# Substitutions in a nanobody designed against RsfS

The target was RsfS, a ribosomal silencing factor from Actinomycetes.

Target sequence: MAVSELALDLVRKAALKAYQRGALEPVALDVSERVFLTDVFLVLSADSQRGVKAAADAVDEAMVAEGIRPLRREGADAANWVLMDYDHFVVHIFLDEQREFYGLERLWGDCPSVDLQLPAERPAEAKAEPEEVNTIIGL

Starting nanobody: QVQLVESGGGLVQPRGSLRLSCAASGFTSDNYLMSWYRQAPGKEREMVSTISILYGGTNYSDSVKGRFTISRDNAKNTVYLHMNSLKPEDTAVYYCNAGRPDSTPWGQGTQVTVSS

Predicted structure:
């Protein structure tokens, strides 16, 4: 089963927003041939628990802008490993020292990677969006 | 509290088989990884096999691939390591570990001895 164009578009938007917010080593794996519950794992790191929470917030903001809420979210309080399940893709955000220990990527290391199409340099994030989110309709 | 209890270790002849069990309790989420590690005398602890409880993916170290199988009992919070074609170099204490968003508990270990 192939990853849908919609799932690819959403994963790239989530990854871009998280990357802008400082997330490290973004990797996406096409797990659609191996995993029943989802099609893509997006794996991100941060070098602090604060950075993990910031990356999770960035993913949430990008998905809210698309009108999408997660089916489940786990681990946000401890911020060692945050899971955000968006049905057709799942976001995993690790404190970077924990990413190697958990070894999640090794479980699906033979799965094809997804090109996230991220720019080589981390783009600056527009500052106005957070202030507008609280005043816009539909939230 | 999360608790892990290993069992099934013992003495076995070469080319024999064993099944190790890791019974887990106290979990409130199925989002975790269960891993078997082993440590032989004078060596560092090494990963043997891992399973994702939620997603079902598995991984094996090269030294056990094709001989060992990790599985989960659908009705229980128990993970098995099925060890076939055992060799003297498989002699070690085998530990289970749960990799979870909120903690990474370890079991106390079970001894496997393959006679030479």
């Amino acid at each position: 089963m192939a990853v849908s164009e919609l799932a690819l578009d959403l994963v790239r938007k989530a990854a871009l927003k998280a990357y802008q917010r400082g997330a490290l080593e973004p990797v996406a794996l096409d797990v659609s041939e191996r995993v029943f519950l989802t099609d893509v794992f997006l794996v991100l790191s941060a070098d602090s628990q604060r950075g993990v929470k910031a990356a999770a917030d960035a993913v949430d903001e990008a998905m809210v802008a698309e009108g999408i809420r997660p089916l489940r979210r786990e681990g946000a309080d401890a911020a060692n490993w945050v899971l955000m399940d968006y049905d057709h893709f799942v976001v995993h955000i690790f404190l970077d020292e924990q990413r190697e220990f958990y070894g999640l990527e090794r479980l699906w290391g033979d799965c094809p990677s997804v090109d996230l199409q991220l720019p080589a340099e981390r783009p600056a994030e527009a500052k106005a969006e957070p202030e507008e989110v609280n005043t816009i309709i539909g939230l | 509290q999360v608790q892990l209890v290993e069992s099934g270790g013992g003495l076995v002849q070469p080319r024999g088989s064993l099944r190790l069990s890791c019974a887990a309790s106290g979990f409130t989420s199925d989002n975790y990884l269960m891993s078997w590690y082993r440590q032989a005398p004078g060596k560092e602890r090494e990963m043997v096999s891992t399973i994702s409880i939620l997603y079902g993916g598995t991984n094996y170290s090269d030294s056990v691939k094709g001989r060992f199988t990790i599985s989960r009992d659908n009705a229980k919070n128990t993970v098995y390591l099925h060890m076939n074609s055992l060799k003297p170099e498989d002699t070690a204490v085998y530990y289970c570990n749960a990799g979870r968003p909120d903690s990474t508990p370890w079991g106390q270990g079970t001894q496997v001895t393959v006679s030479s």

The site combined three parts of the target: a helical region (Phe101, Tyr102, Leu104, Leu107, Trp108), strands (Phe41, Arg72, Glu74, Trp81, Leu83, Val90) and loops (Arg34, Val35, Leu37, Asn80). Numbering is sequential along each chain rather than by an antibody scheme. All structures and outcomes were computed, and no binding was measured.

Each substitution was made in the current lead, the best design so far, beginning with the starting nanobody.

## Step 1: Thr50Ser

What Thr50Ser did to predicted binding was weaken it. In CDR2, Thr50 had rested against target Leu107, which serine, a methyl group smaller, hardly reached. The pose shifted, and binder Asn31 lost its packing with target Trp81. The methyl probably helped seat the nanobody, and Thr50 was kept.

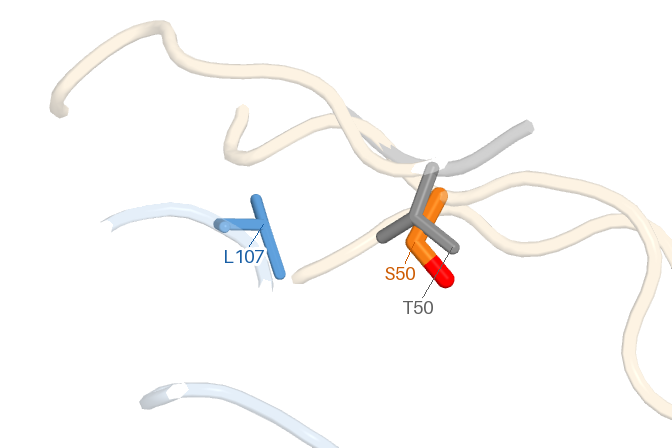
Thr50Ser is shown with the old side chain in gray, the new one in orange and target Leu107 in blue. In every panel, a dashed line is a polar contact in that particular model; some don't hold up in repeat predictions, and the text doesn't count them.

## Step 2: Gly99Arg

Once Gly99Arg was introduced, the modelled interaction with RsfS strengthened. The CDR3 glycine had only grazed target Trp81 and Tyr102. Arginine lay against target Phe101 and Tyr102 and hydrogen-bonded to the backbone of both. These gains apparently outweighed the nearby positive charge of target Arg106 and the loss of Tyr102 packing by binder Leu33 and Thr104. This design became the current lead.

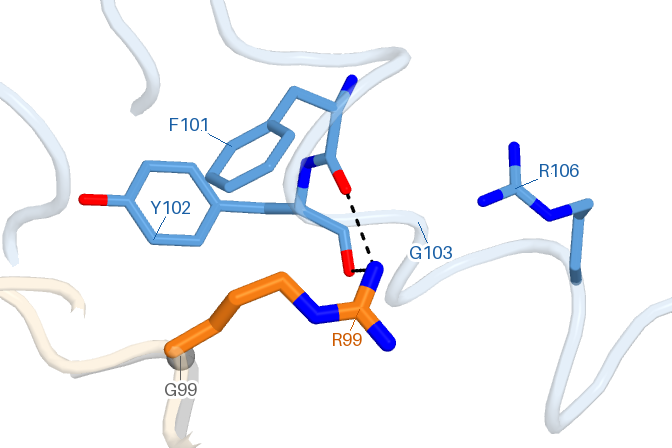
Gly99Arg is shown beside target Phe101, Tyr102, Gly103 and Arg106.

## Step 3: Ser52Ile

The model suggested that Ser52Ile left affinity far lower than before. Ser52, in CDR2, had been in slight contact with target Leu107 and Trp108. The variant could not be placed reliably, so its contacts offered no explanation, though a side chain branched near the backbone may have fitted poorly. The substitution was dropped.

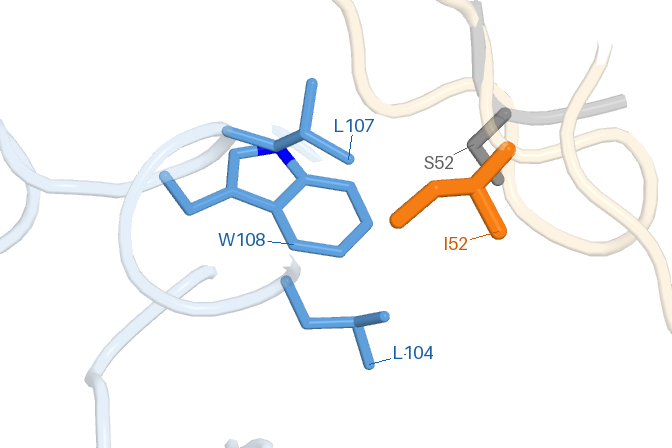
Ser52Ile is shown with target Leu104, Leu107 and Trp108.

## Step 4: Leu54Tyr

Once Leu54Tyr was made, the predicted interaction was undermined. The CDR2 leucine had brushed target Leu37, Arg72 and Leu83. Tyrosine packed against Leu37, and binder Pro101 met target Glu74, but binder Ser29 lost its hydrogen bond to target Arg72. That bond may have been worth more than the added packing. Leu54 stayed.

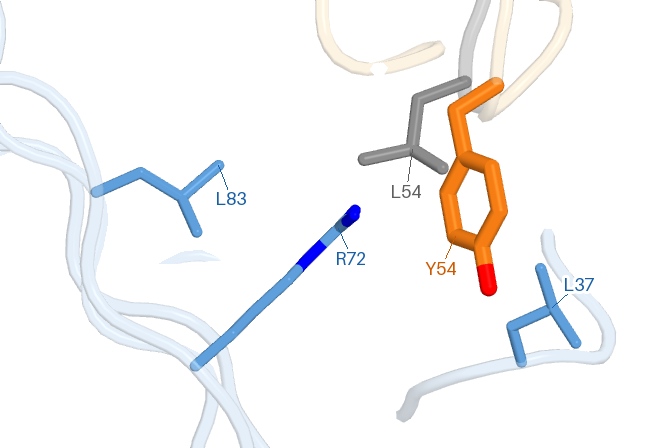
Leu54Tyr is shown near target Leu37, Arg72 and Leu83.

## Step 5: Gly57Val

Relative to the current lead, Gly57Val was predicted to make a much poorer binder. Valine pressed against target Arg34, Leu107 and Trp108, which the CDR2 glycine had only skimmed. Binder Pro101 and Thr104 also gained packing. In CDR1, however, Ser29 lost its bond to target Arg72, and Asn31 and Leu33 came off target Trp81, suggesting that the added bulk unsettled that loop's fit. The lead was unchanged.

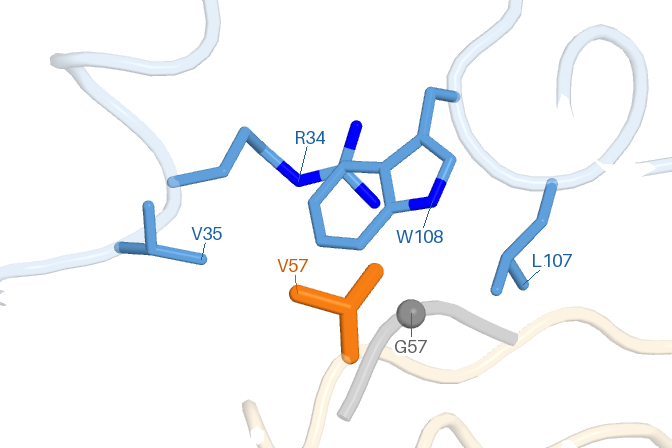
Gly57Val is shown with target Arg34, Val35, Leu107 and Trp108.

## Step 6: Gly57Trp

The computed effect of Gly57Trp was to weaken binding greatly. Where glycine had made little contact, the indole spread over target Val31, Arg34, Val35, Phe41 and Trp108. Binder Tyr55 lost its own packing with Trp108, so the new ring may have competed with a better-placed neighbour. Tryptophan was discarded.

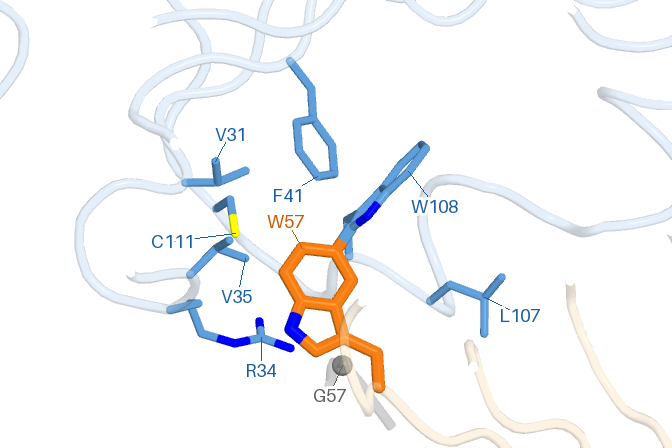
Gly57Trp is shown among target Val31, Arg34, Val35, Phe41 and Trp108.

## Step 7: Leu33Phe

With Leu33Phe introduced, the modelled interaction weakened. The CDR1 leucine had sat against target Trp81, Leu104 and Leu107. Phenylalanine kept these partners and added Tyr102 and Trp108, so the contacts alone did not explain the decline. The rigid ring may have been crowded, and Leu33 was retained.

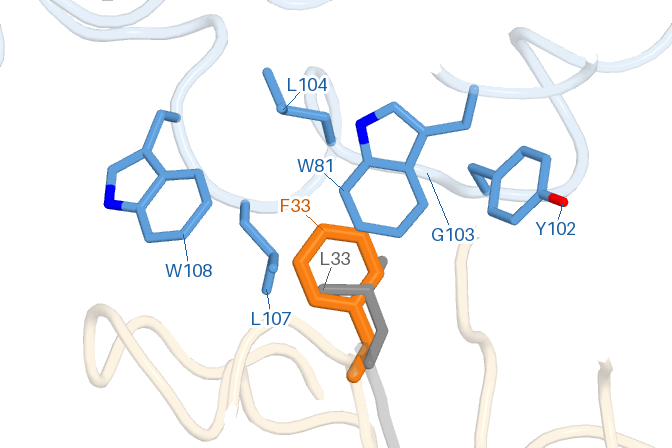
Leu33Phe is shown with target Trp81, Tyr102, Leu104, Leu107 and Trp108.

## Step 8: Arg100Trp

The model put affinity lower after Arg100Trp. This CDR3 position hydrogen-bonded to target Tyr102 through its own backbone with either side chain, and binder Thr104 regained packing against Tyr102. Nothing in those contacts accounted for the result. Arg100 remained.

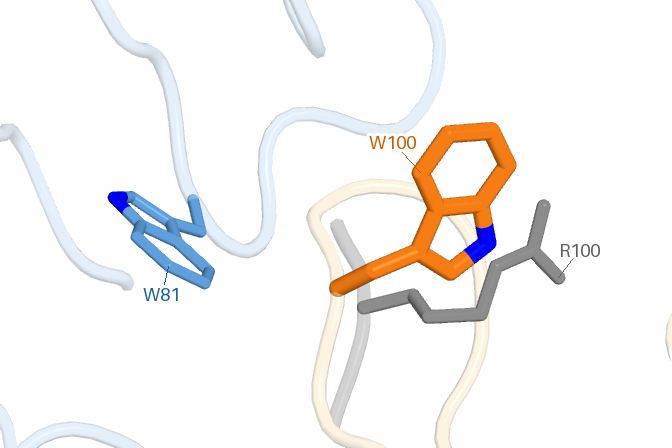
Arg100Trp is shown beside target Trp81.

## Step 9: Asn31Ser

Once Asn31Ser was made, the computed interaction was weakened. In CDR1, asparagine had leaned on target Trp81 and Leu83, whereas serine hydrogen-bonded to target Arg72 and Glu74. Binder Ser29 lost its bond to Arg72, and binder Leu33 lost packing with target Trp81 and Leu104. The new polar bonds seemed a poor exchange for that hydrophobic contact, and Asn31 was kept.

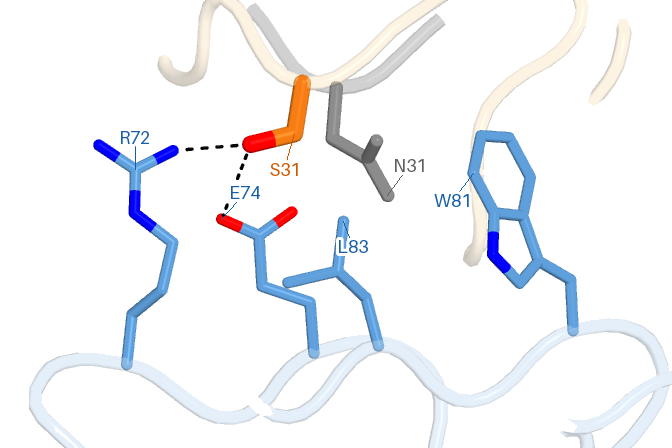
Asn31Ser is shown with target Arg72, Glu74, Trp81 and Leu83.

## Step 10: Gly57Pro

Compared with the current lead, Gly57Pro gave a far poorer predicted binder. Proline turned glycine's faint contact with target Trp108 into packing. As with valine, CDR1 lost the Ser29 bond to target Arg72 and its packing against target Trp81. The ring may have restricted a backbone that needed glycine's freedom. Proline was not carried forward.

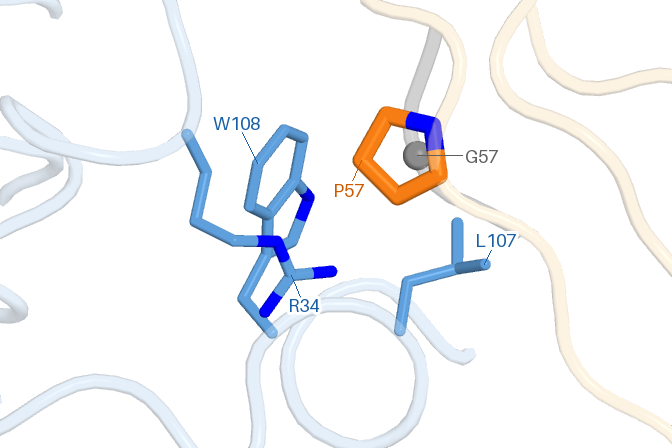
Gly57Pro is shown near target Arg34, Leu107 and Trp108.

## Step 11: Leu33Tyr

What Leu33Tyr did to modelled binding was weaken it sharply. Tyrosine preserved leucine's contacts with target Trp81, Leu104 and Leu107 and added a hydrogen bond to Trp108, while binder Asn59 and Thr104 gained packing. These contacts did not explain the drop. Taken with phenylalanine, the result suggested that aromatic rings were too bulky here. Leu33 stayed.

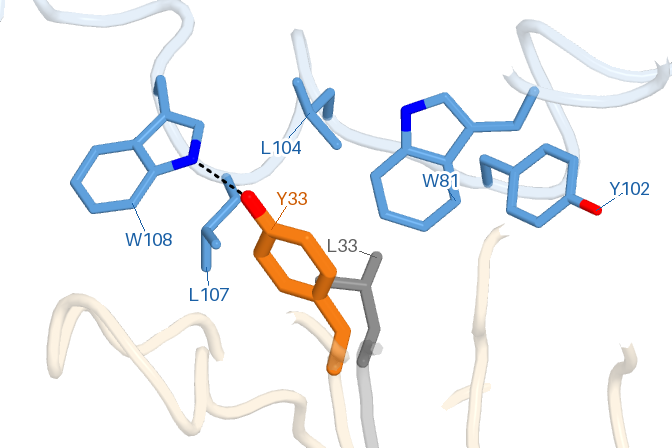
Leu33Tyr is shown among target Trp81, Tyr102, Leu104, Leu107 and Trp108.

## Step 12: Asn31Phe

Once Asn31Phe was introduced, the predicted interaction weakened. Like asparagine, phenylalanine lay against target Trp81 and Leu83, and it also reached Glu74. Binder Leu33 lost packing with target Leu104, and binder Arg99 lost its bond to the backbone of target Tyr102. Making room for the ring may have loosened the hold on the helical region. The lead did not change.

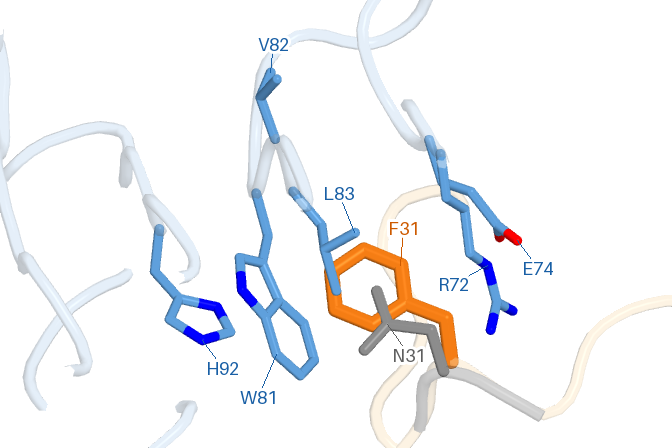
Asn31Phe is shown with target Arg72, Glu74, Trp81, Leu83 and His92.

## Step 13: Leu33Pro

The model suggested that Leu33Pro left affinity much lower. The nanobody adopted a different pose, with proline against target Trp81 and Tyr102 but without leucine's packing against target Leu104 and Leu107. Shorter reach and a constrained backbone could both have contributed. Proline was set aside.

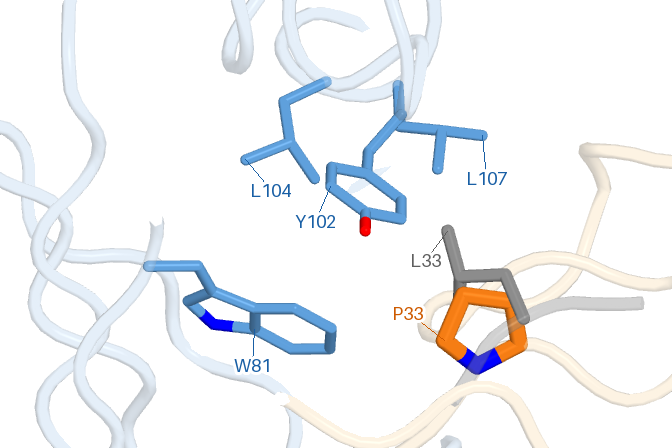
Leu33Pro is shown near target Trp81, Tyr102, Leu104 and Leu107.

## Step 14: Gly57Asn

With Gly57Asn made, the modelled interaction was undermined. Asparagine packed against target Trp108, which glycine had scarcely met. Binder Asn31 gained a hydrogen bond to target Glu74, and binder Asp102 gained one to the backbone of target Gly75. However, the salt bridge from binder Asp30 to target Arg72 disappeared, as did CDR1 packing with target Trp81. Asparagine tolerates glycine-like backbone angles, perhaps explaining why it cost less than the other replacements here. Gly57 was retained.

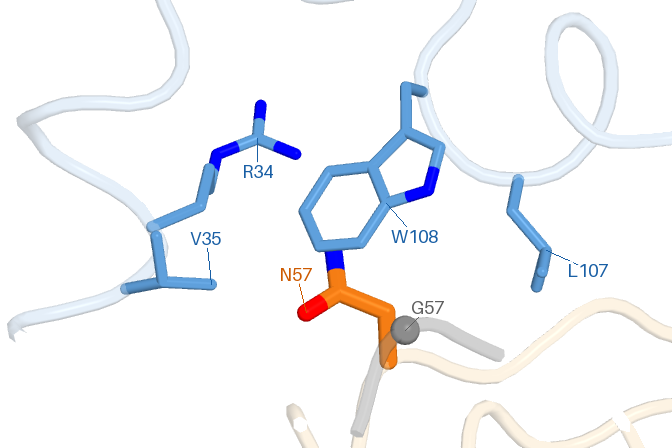
Gly57Asn is shown with target Arg34, Val35, Leu107 and Trp108.

## Step 15: Ser52Gln

Relative to the current lead, Ser52Gln was predicted to make a much better binder. Serine had made only glancing contacts, but glutamine reached target Leu104 and hydrogen-bonded to Trp108. Binder Leu33 traded target Leu104 and Leu107 for Tyr102, binder Tyr55 gained target Val90, and the backbone of binder Pro101 bonded to target Asn80. Unlike isoleucine, glutamine is slim near the backbone and polar at its tip, which probably suited this space. This design became the current lead.

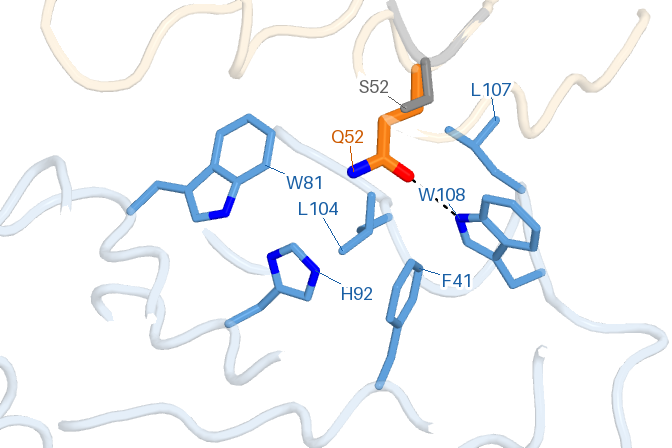
Ser52Gln is shown among target Phe41, Trp81, His92, Leu104, Leu107 and Trp108.

## Step 16: Tyr55Leu

The predicted effect of Tyr55Leu was to weaken binding greatly. The CDR2 tyrosine had covered target Val35, Leu37, Phe41, Val90 and Trp108, of which leucine kept only Phe41 and Trp108. Binder Gln52 gained packing with Trp108, but binder Pro101 lost its bond to target Asn80. Leucine seemed too small to span this hydrophobic patch, and Tyr55 was kept.

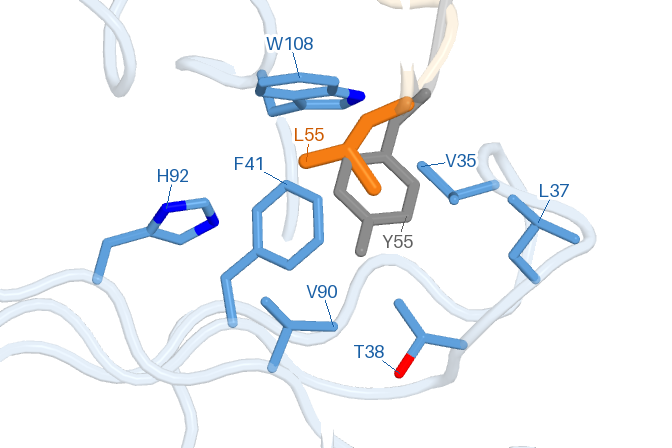
Tyr55Leu is shown with target Val35, Leu37, Phe41, Val90 and Trp108.

## Final design: Gly99Arg + Ser52Gln

The best design overall carried Gly99Arg + Ser52Gln. It was predicted to bind far better than the starting nanobody, and its interface was modelled with confidence.

Final sequence: QVQLVESGGGLVQPRGSLRLSCAASGFTSDNYLMSWYRQAPGKEREMVSTIQILYGGTNYSDSVKGRFTISRDNAKNTVYLHMNSLKPEDTAVYYCNARRPDSTPWGQGTQVTVSS

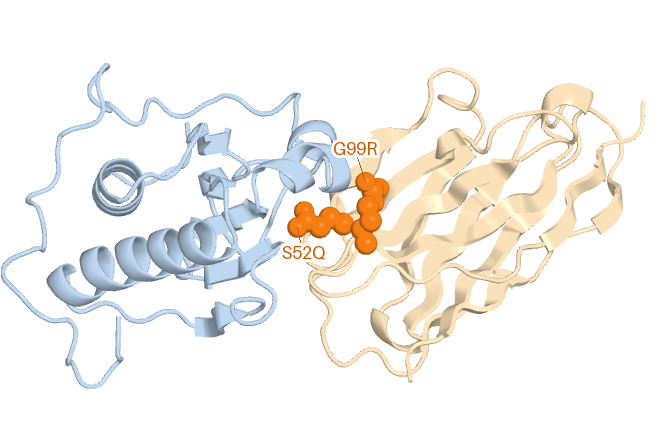
The final complex is shown with the target in pale blue, the binder in pale orange and the Gly99Arg + Ser52Gln side chains as orange spheres.

## What RsfS wanted from a binder

The predictions favored long, flexible side chains with polar ends facing the target's helical region. Binder Gln52 combined packing and hydrogen bonding at target Leu104 and Trp108, and binder Arg99 did so at target Phe101 and Tyr102. They also favored a broad aromatic ring at binder position 55 over the hydrophobic patch, and threonine at 50 against target Leu107. In CDR1, medium-sized Asn31 and Leu33 covered target Trp81, while Ser29 and Asp30 paired with target Glu74 and Arg72.

On the binder, the predictions disfavored every tested replacement of Gly57, aromatic rings at 31, 33, 54 and 100, proline at 33, isoleucine at 52, and smaller side chains at 31, 50 and 55. Added contacts alone were a poor guide to predicted affinity, especially when they cost CDR1 its hold on target Trp81 or Arg72.